# A nanobody against the flagellar protein FliL

The target is the flagellar protein FliL from Rhodobacterales.

Target sequence: MILAPAATIAHAHETSVLPDIAFVPLEPVTITLGEVAANIHLRFTAQLEVESARKDEVTLLVPRILDVLNGYLRAVEVSELGDPNALVRLRSQMLRRIQIVTGEGRVRDLLVTEFVLN

Starting nanobody, numbered sequentially along the chain: QVQLVESGGGLVQAGGSLRLSCAASGRTFVLLYVGWFRQAPGKEREFVAAISMIRPKTYYADSVKGRFTISRDNAKNTVYLQMNSLKPEDTAVYYCAATNSLISDISDPDVYNYWGQGTQVTVSS

Backbone model:
């Protein structure tokens, strides 16, 4: 079997003329808060901002990222949610934990699209 | 679902007082903030005050600090805005608003998911 020349693949690879940013969507994370009978859930939806070249490797890490976020969010105290800076603080904490799991240079930012009680 | 109903608006002379009420019903236990906004004719909706439903913490626009007090009565699922030392510039439709979202700017009307119908406050000079 003859493999395609590496030069052909290399010409298709370069994204210097394309946007340098890509987004990796995360499946929604839902955590039950307080008493289960009260039926109060914290719903978190987000996307990861990554460099385009890193998109595939970050996508492979999504299950590990979700595991870390589930663990973090289950430990959040309800009283923390009543602070108008809570979104900024929790986003910063989650981003830090994601970056520890994924290694430096892979995930640039966490874009929170929904963070609600329901 | 959450429903908000305002009451207590009216006509009052400058220097007078009014208390607005916002009665909440439905799944009120999911609310993180309840607040008041106002809108005068030809102007943008403006933040007035808000109260956390989780912590004993209140927030006020600079223009109303010291004159207005927001409070709540959990037994009645009602949030109040006590407005004292009213001025003609306080004339507006006052809206109760609430959100079940974590937020970064309590004064931004776009982060509030539930709105009442509004109640008119008119302060004559």
């Amino acid at each position: 079997m003859i493999l395609a020349p590496a030069a052909t693949i290399a010409h298709a690879h370069e994204t210097s003329v394309l946007p340098d940013i890509a987004f990796v969507p995360l499946e929604p994370v839902t955590i039950t808060l307080g008493e289960v009978a009260a039926n109060i859930h914290l719903r978190f939806t987000a996307q990861l901002e990554v460099e385009s070249a890193r998109k595939d490797e970050v996508t492979l890490l999504v299950p590990r990222i979700l595991d870390v976020l589930n663990g973090y969010l289950r430990a959040v105290e309800v009283s923390e949610l009543g602070d108008p800076n809570a979104l900024v603080r929790l986003r910063s904490q989650m981003l830090r934990r994601i970056q520890i799991v994924t290694g430096e240079g892979r995930v640039r930012d966490l874009l929170v699209t929904e963070f609600v009680l329901n | 679902q959450v429903q908000l109903v305002e009451s207590g608006g009216g006509l009052v002379q400058a220097g007078g007082s009014l208390r607005l009420s916002c009665a909440a019903s439905g799944r009120t236990f999911v609310l993180l903030y309840v607040g008041w906004f106002r809108q005068a004719p030809g102007k943008e909706r403006e933040f007035v005050a808000a109260i956390s439903m989780i912590r004993p913490k209140t927030y006020y626009a600079d223009s109303v600090k010291g004159r207005f007090t927001i409070s709540r009565d959990n037994a009645k699922n009602t949030v109040y805005l006590q407005m004292n030392s009213l001025k003609p510039e306080d004339t507006a439709v006052y809206y109760c608003a609430a959100t079940n979202s974590l937020i970064s700017d309590i004064s931004d009307p776009d982060v509030y998911n539930y709105w009442g119908q509004g109640t008119q406050v008119t302060v004559s000079s």

Every structure and outcome described here is a computed prediction, and none comes from a laboratory measurement.

## CDR3 beside the target's Leu87 and Phe115

The first design carries S104R, and predicted binding goes down. The binder's Ser104, in CDR3, only grazes the target's Pro84, Leu87 and Val88. Arginine lies against Leu87, but these nonpolar neighbours offer its charge no partner, which may outweigh the added packing. The starting sequence remains the working design.

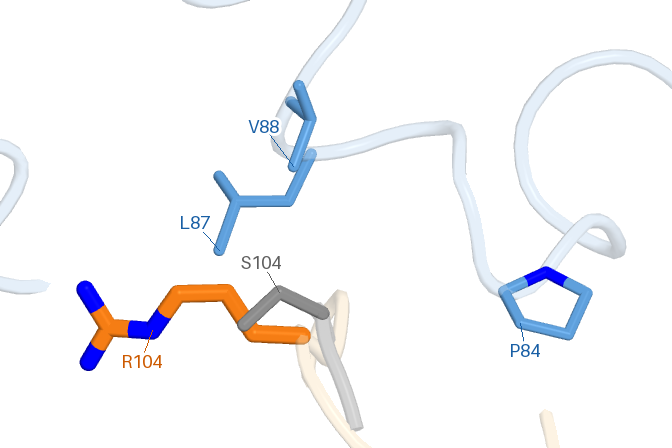
S104R near the target's Pro84, Leu87 and Val88, with the old side chain in gray, the new one in orange and target residues in blue. Dashes in these pictures mark polar contacts in a single prediction; the text counts only contacts that most of the models share.

The complex bearing L102Y is likely much looser than that of the working design. The binder's Leu102 rests against the target's Leu81, Ala86 and Phe115, and forms a main-chain hydrogen bond with Phe115. With tyrosine, the model cannot place the binder reliably, so no new contacts can be described. A rigid ring with a polar tip is plausibly too large for this hydrophobic site, and leucine stays.

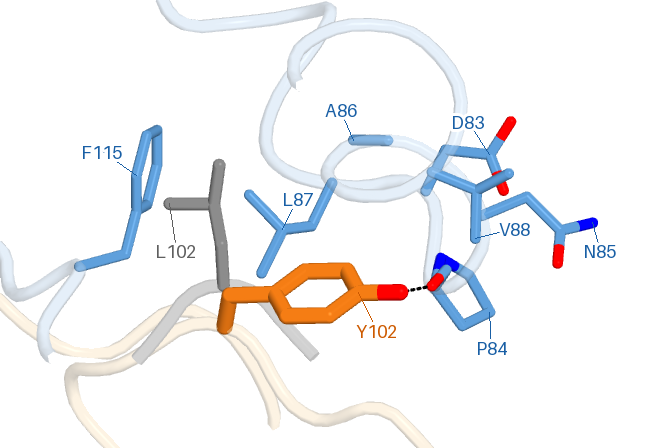
L102Y among the target's residues Asp83 to Val88 and Phe115.

## Around the target's Gly82 and Pro84

Y33F is predicted to enhance affinity greatly. In CDR1, the binder's Tyr33 hydrogen-bonds to the target backbone at Gly82 and Asp83 and touches Gly82 and Pro84. Phenylalanine gives up the hydrogen bonding but covers all three residues, and the binder's Ile106 now reaches Pro84. Removing the hydroxyl may let the ring settle more closely on the target's loop. Y33F enters the working design.

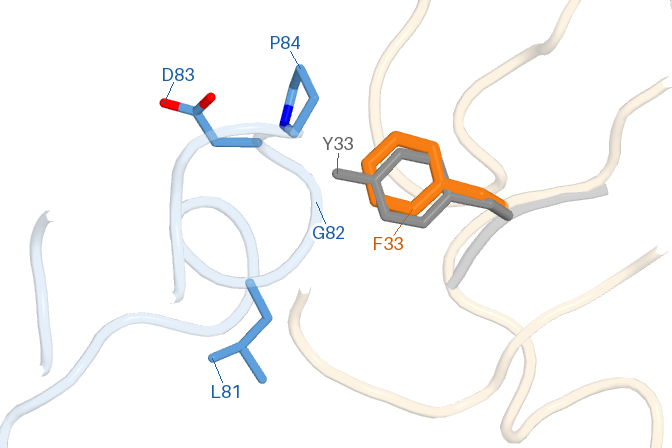
Y33F beside the target's Leu81, Gly82, Asp83 and Pro84.

The next change, I54T, has no net effect on predicted binding. The binder's Ile54, in CDR2, leans on the target's Gly82. Threonine also touches Val78 and Ser79, and hydrogen-bonds to the backbone of Ser79 and Gly82. Elsewhere the binder's Arg27 gains hydrogen bonds, while its Leu102 and Ile103 lose contacts with the target's Ala86, Pro84 and Leu87. Gains and losses appear to cancel, and isoleucine is kept.

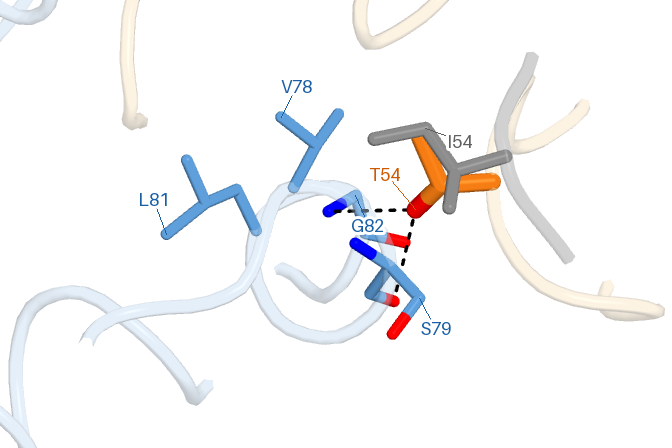
I54T near the target's Val78, Ser79, Leu81 and Gly82.

For I103L, the prediction is reduced binding. The binder's Ile103 sits on the target's Pro84, while its main chain hydrogen-bonds to those of Ala86 and Leu87. Leucine keeps the Pro84 contact and the bond to Leu87 but loses the bond to Ala86. Isoleucine branches right next to the backbone, which may help hold CDR3 in the shape this pairing needs. The working design is unchanged.

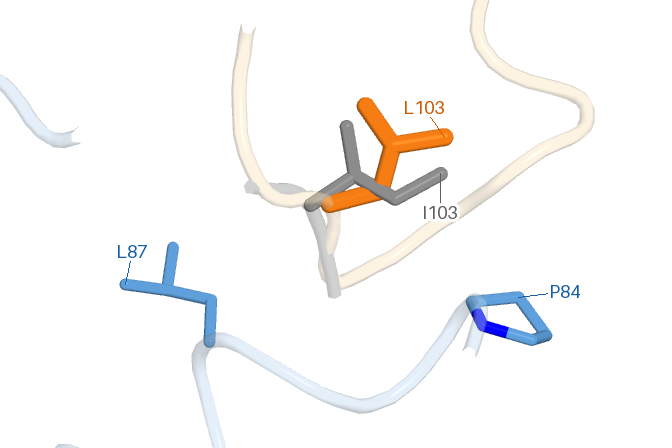
I103L beside the target's Pro84 and Leu87.

With R55S in place, the binder is predicted to fall far short of the working design. Its Arg55 only brushes the target's Ser79 and Gly82, and serine makes no lasting contact. The binder's Ile54 gains a contact with the target's Ser79, while its Leu102 loses one with Ala86. These small shifts hardly explain so large a drop, though attraction between arginine and the target's nearby Asp83 could matter. Arginine stays.

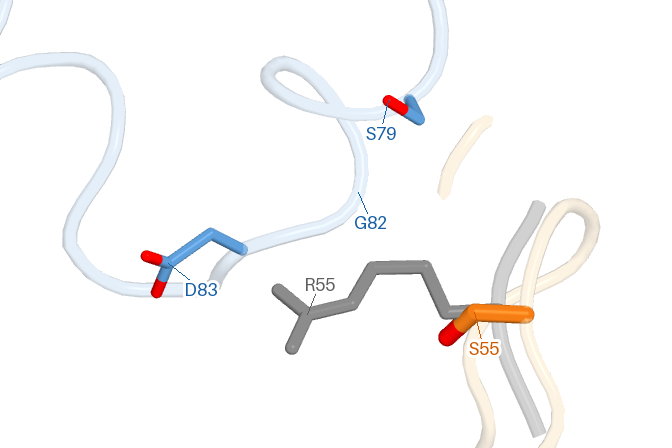
R55S near the target's Ser79, Gly82 and Asp83.

Predicted binding also goes down with R55G, though less steeply. Glycine has no side chain to replace the binder's light touch on the target's Ser79 and Gly82. Both replacements remove length and positive charge, suggesting that Arg55 contributes more than its sparse contacts imply, and it is retained. The contacts do not reveal why serine fares worse than glycine.

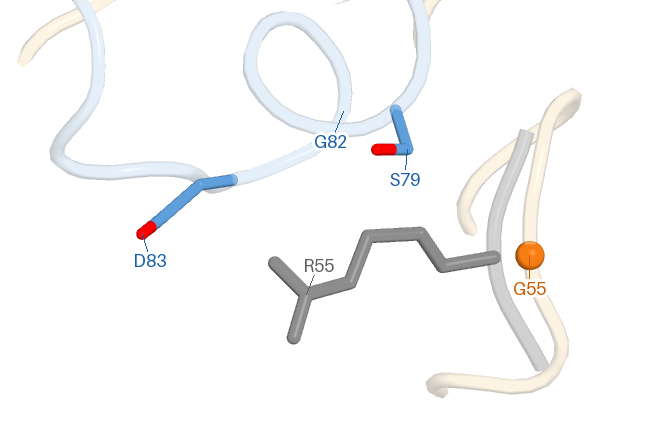
R55G near the target's Ser79, Gly82 and Asp83.

The complex with V30T/I103Q is likely much looser than that of the working design. At binder position 30, threonine touches the target's Leu117 and Asn118 just as valine does. Gln103 stays on the target's Pro84 but, like Leu103, lacks the backbone bond to Ala86. Both changes put polar groups against largely nonpolar surface. Their shares of the loss cannot be separated, and neither is kept.

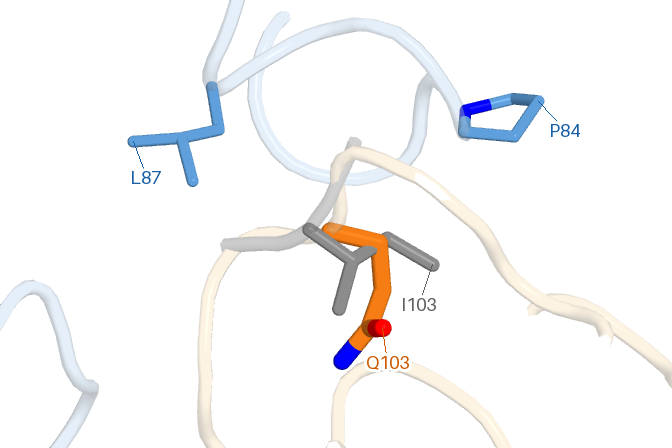
I103Q, from the V30T/I103Q design, beside the target's Pro84 and Leu87.

F33D/I103L is predicted to reduce affinity sharply. In the working design, the binder's Phe33 covers the target's Gly82 to Pro84, and its Ile103 pairs with the backbone just beyond. With both changed, the model finds no dependable arrangement of the complex. I103L alone costs less, so aspartate probably adds to the damage, perhaps by removing the ring and bringing negative charge near the target's Asp83. The pair is set aside.

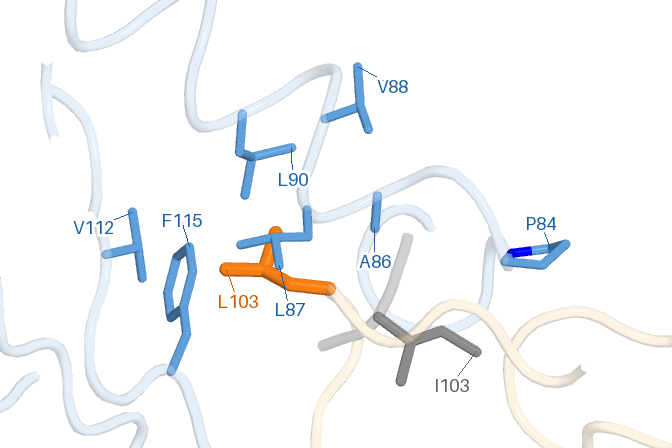
I103L, from the F33D/I103L design laid onto the earlier design's pose, near the target's Pro84, Ala86, Leu87, Val88 and Phe115.

## The target's Val116 strand and the helix and loop nearby

Changing the binder by I54V/S101F leaves predicted binding about where it was. Its Val54 touches the target's Val78 and Ser79, whereas isoleucine touches Gly82. Its Ser101 barely reaches the target's Phe115 and Val116, and phenylalanine lies against Val116. The binder's Arg27 also gains a hydrogen bond to the target backbone at Asn39. The changes may each be neutral or may offset one another, and neither is adopted.

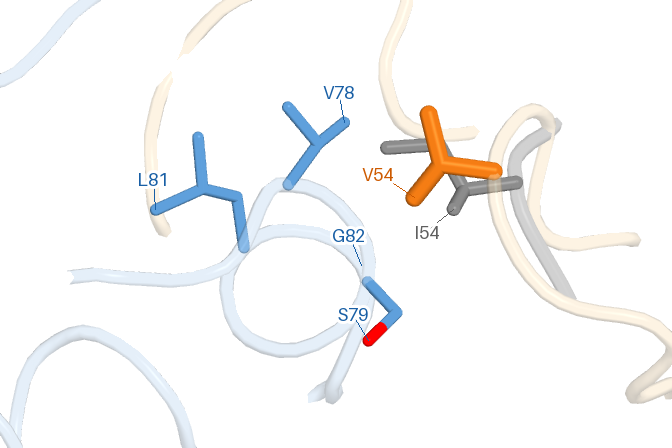
I54V, from the I54V/S101F design, near the target's Val78, Ser79, Leu81 and Gly82.

For I103N, the model predicts much weaker binding. Asparagine only skims the target's Pro84 and Leu87, and the main-chain bonds that Ile103 makes with Ala86 and Leu87 are gone. The binder's Leu102 also loses its hold on those two residues, and new hydrogen bonds from its Arg27 and Ser101 do not compensate. A short polar side chain seems unable to keep this stretch of CDR3 seated, so isoleucine stays.

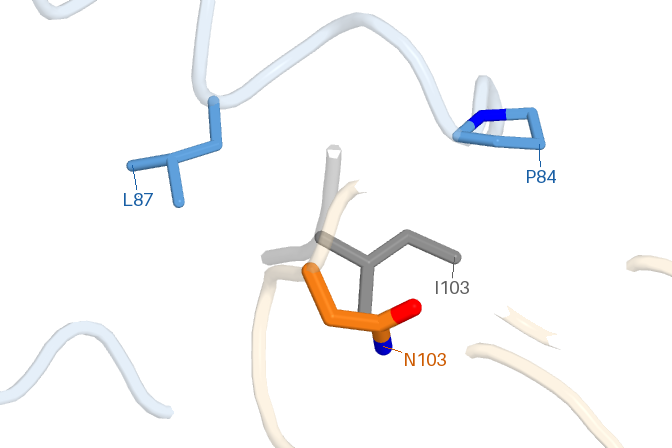
I103N beside the target's Pro84 and Leu87.

With S101R in place, the binder is predicted to outperform the working design. Where serine hardly touches the target's strand, arginine packs against Val116, presumably through the hydrocarbon part of its side chain. Phe101 makes that contact too, with no net gain in its paired design, so arginine's flexibility or charge may also help, although no salt bridge appears. S101R joins Y33F in the working design.

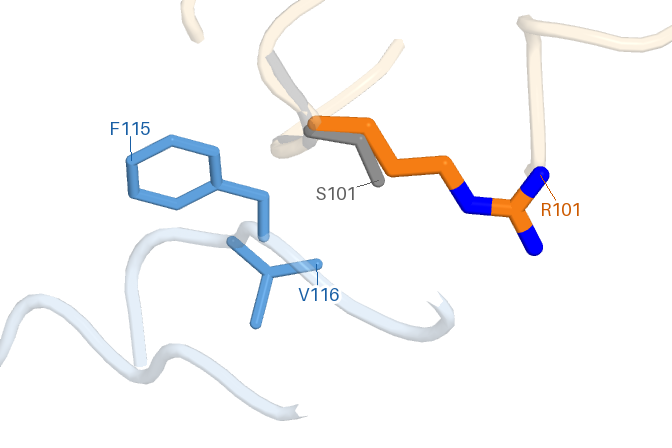
S101R beside the target's Phe115 and Val116.

With F33H, predicted binding goes down. Histidine hydrogen-bonds to the target backbone at Gly82 and still touches that residue, but loses phenylalanine's packing on Asp83 and Pro84. The binder's Ser52 loses its own bond to the target's Gly82, while its Arg55 gains contact with Ser79. As with tyrosine, hydrogen bonding seems a poor substitute for broad nonpolar coverage, and Phe33 is kept.

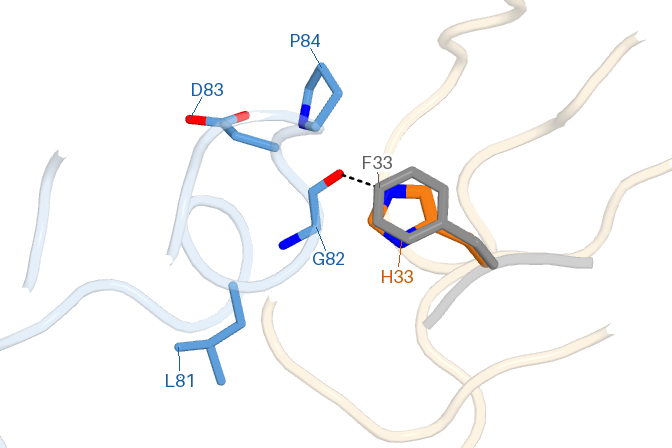
F33H beside the target's Leu81, Gly82, Asp83 and Pro84.

The complex bearing I54L/L102V is likely tighter than that of the working design. The binder's Leu54 keeps isoleucine's contact with the target's Val78 but lets go of Gly82, and its Arg55 settles against Ser79. Val102 no longer reaches the target's Leu81, yet retains Ala86, Leu87, Phe115 and the backbone bond to Phe115. The smaller side chain may fit more easily, but neither change is tested alone, so the credit belongs to the pair. Both are carried forward.

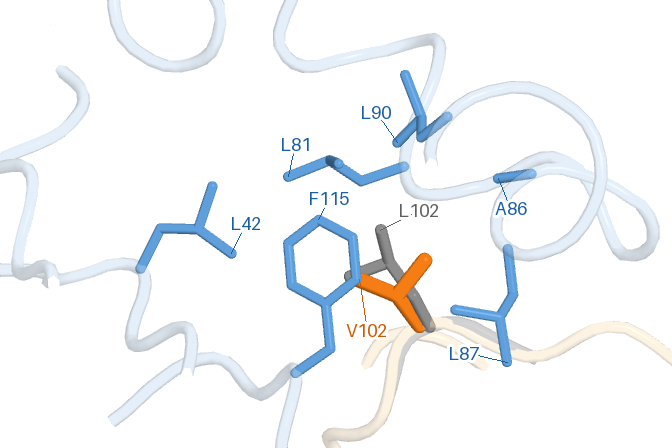
L102V, from the I54L/L102V design, among the target's Leu42, Leu81, Ala86, Leu87, Leu90 and Phe115.

## CDR1 and CDR3 around the target's Leu81

L32E is predicted to be strongly affinity-reducing. The binder's Leu32 lies against the target's Leu81 and Leu117. Glutamate touches the same residues, probably at the cost of shielding its charge from water. Although some contacts form elsewhere, the binder loses Phe29's packing on the target's Ile40, Ser52's hydrogen bond to Gly82 and Arg55's salt bridge with Asp83. Leucine remains in the working design.

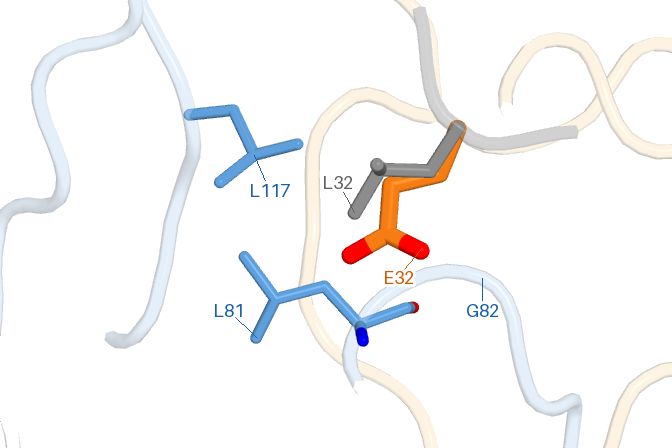
L32E beside the target's Leu81, Gly82 and Leu117.

The next design carries F33L, and the expected result is impaired binding. Leucine touches only the target's Gly82, leaving Asp83 and Pro84 uncovered, and the binder's Ser52 again loses its hydrogen bond. New contacts from the binder's Leu54 and Val102, to the target's Ser79 and Leu81 respectively, do not make up for this. Hydrophobicity alone seems insufficient without the breadth of a flat ring, so phenylalanine stays.

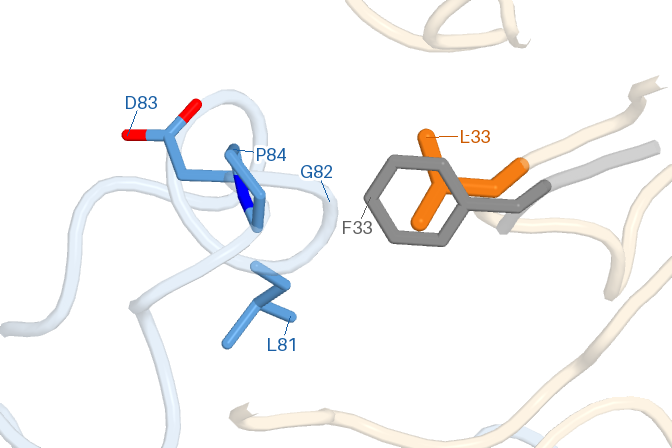
F33L beside the target's Leu81, Gly82, Asp83 and Pro84.

For V102L/S104V, the prediction is a steep fall in binding. The binder's Leu102 regains the target's Leu81, and its Val104 touches Val88 as well as Leu87. Between them, however, Ile103 loses its backbone bond to the target's Ala86. Extra bulk on either side may push the loop out of position, though neither change can be blamed alone. Val102 and Ser104 are retained.

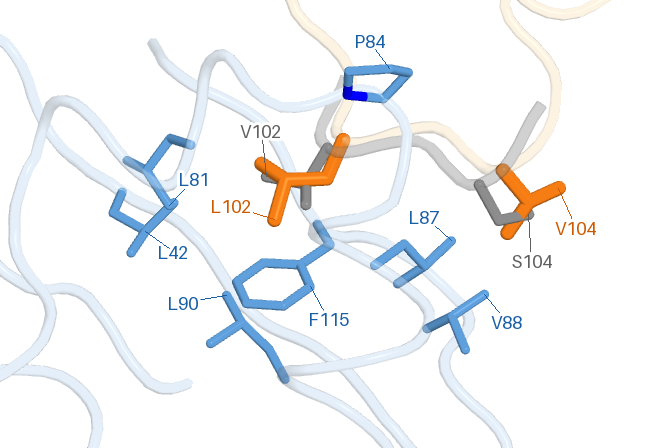
V102L/S104V among the target's Leu42, Leu81, Pro84, Leu87, Val88, Leu90 and Phe115.

With F33L/I106L in place, the binder is predicted to underperform the working design. Its Leu33 scarcely reaches the target's Gly82, and its Ser52 loses the bond to that residue. Leu106 rests on the target's Pro84 just as isoleucine does. The result resembles that of F33L alone, suggesting that the missing ring is the main cost and that I106L does not repair it. Neither change is kept.

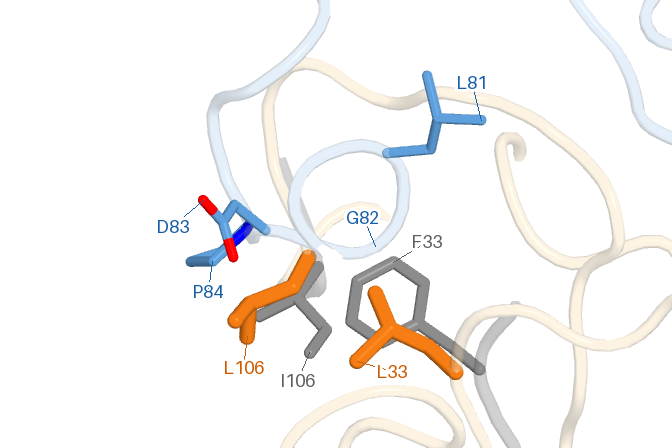
F33L/I106L near the target's Leu81, Gly82, Asp83 and Pro84.

## What FliL wants from a binder

The best design overall carries Y33F/I54L/S101R/L102V. Its interface is modelled with confidence, and it is predicted to bind far better than the starting nanobody.

Final sequence: QVQLVESGGGLVQAGGSLRLSCAASGRTFVLLFVGWFRQAPGKEREFVAAISMLRPKTYYADSVKGRFTISRDNAKNTVYLQMNSLKPEDTAVYYCAATNRVISDISDPDVYNYWGQGTQVTVSS

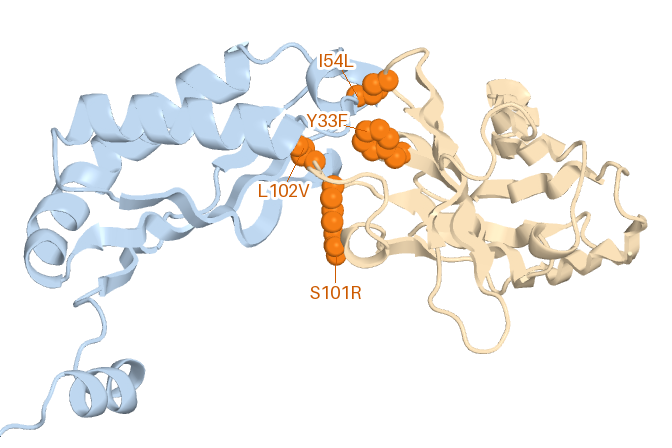
The whole final complex, with the target in pale blue, the binder in pale orange and the side chains that differ from the start as orange spheres.

The predictions favor a binder that covers the target's Gly82 to Pro84 with a flat, nonpolar ring. Phenylalanine at binder position 33 does this better than tyrosine, histidine or leucine, while the binder's Tyr59, Ile103 and Ile106 also gather around Pro84. Nearby, the binder's Leu32 supplies a hydrophobic partner for the target's Leu81 and Leu117, flanked in CDR1 by Phe29 and Val30.

They also favor a CDR3 that pairs its backbone with the target's: Asn100 with Leu117, Val102 with Phe115, and Ile103 with Ala86 and Leu87. This arrangement does best with a compact aliphatic residue at binder position 102, isoleucine at 103 and a small serine at 104. Arginine is preferred at 101, over the target's Val116, and at 55, where it can form a salt bridge with the target's Asp83. Binder position 54, which ends as leucine against the target's Val78, appears more tolerant.

The predictions argue against negative charge at binder position 32 and probably 33, a bulky ring at 102, polar replacements at 103, larger side chains at 104 and shortening Arg55. Added contacts or hydrogen bonds bring no predicted gain when they come at the expense of the ring's packing or the backbone pairing of CDR3.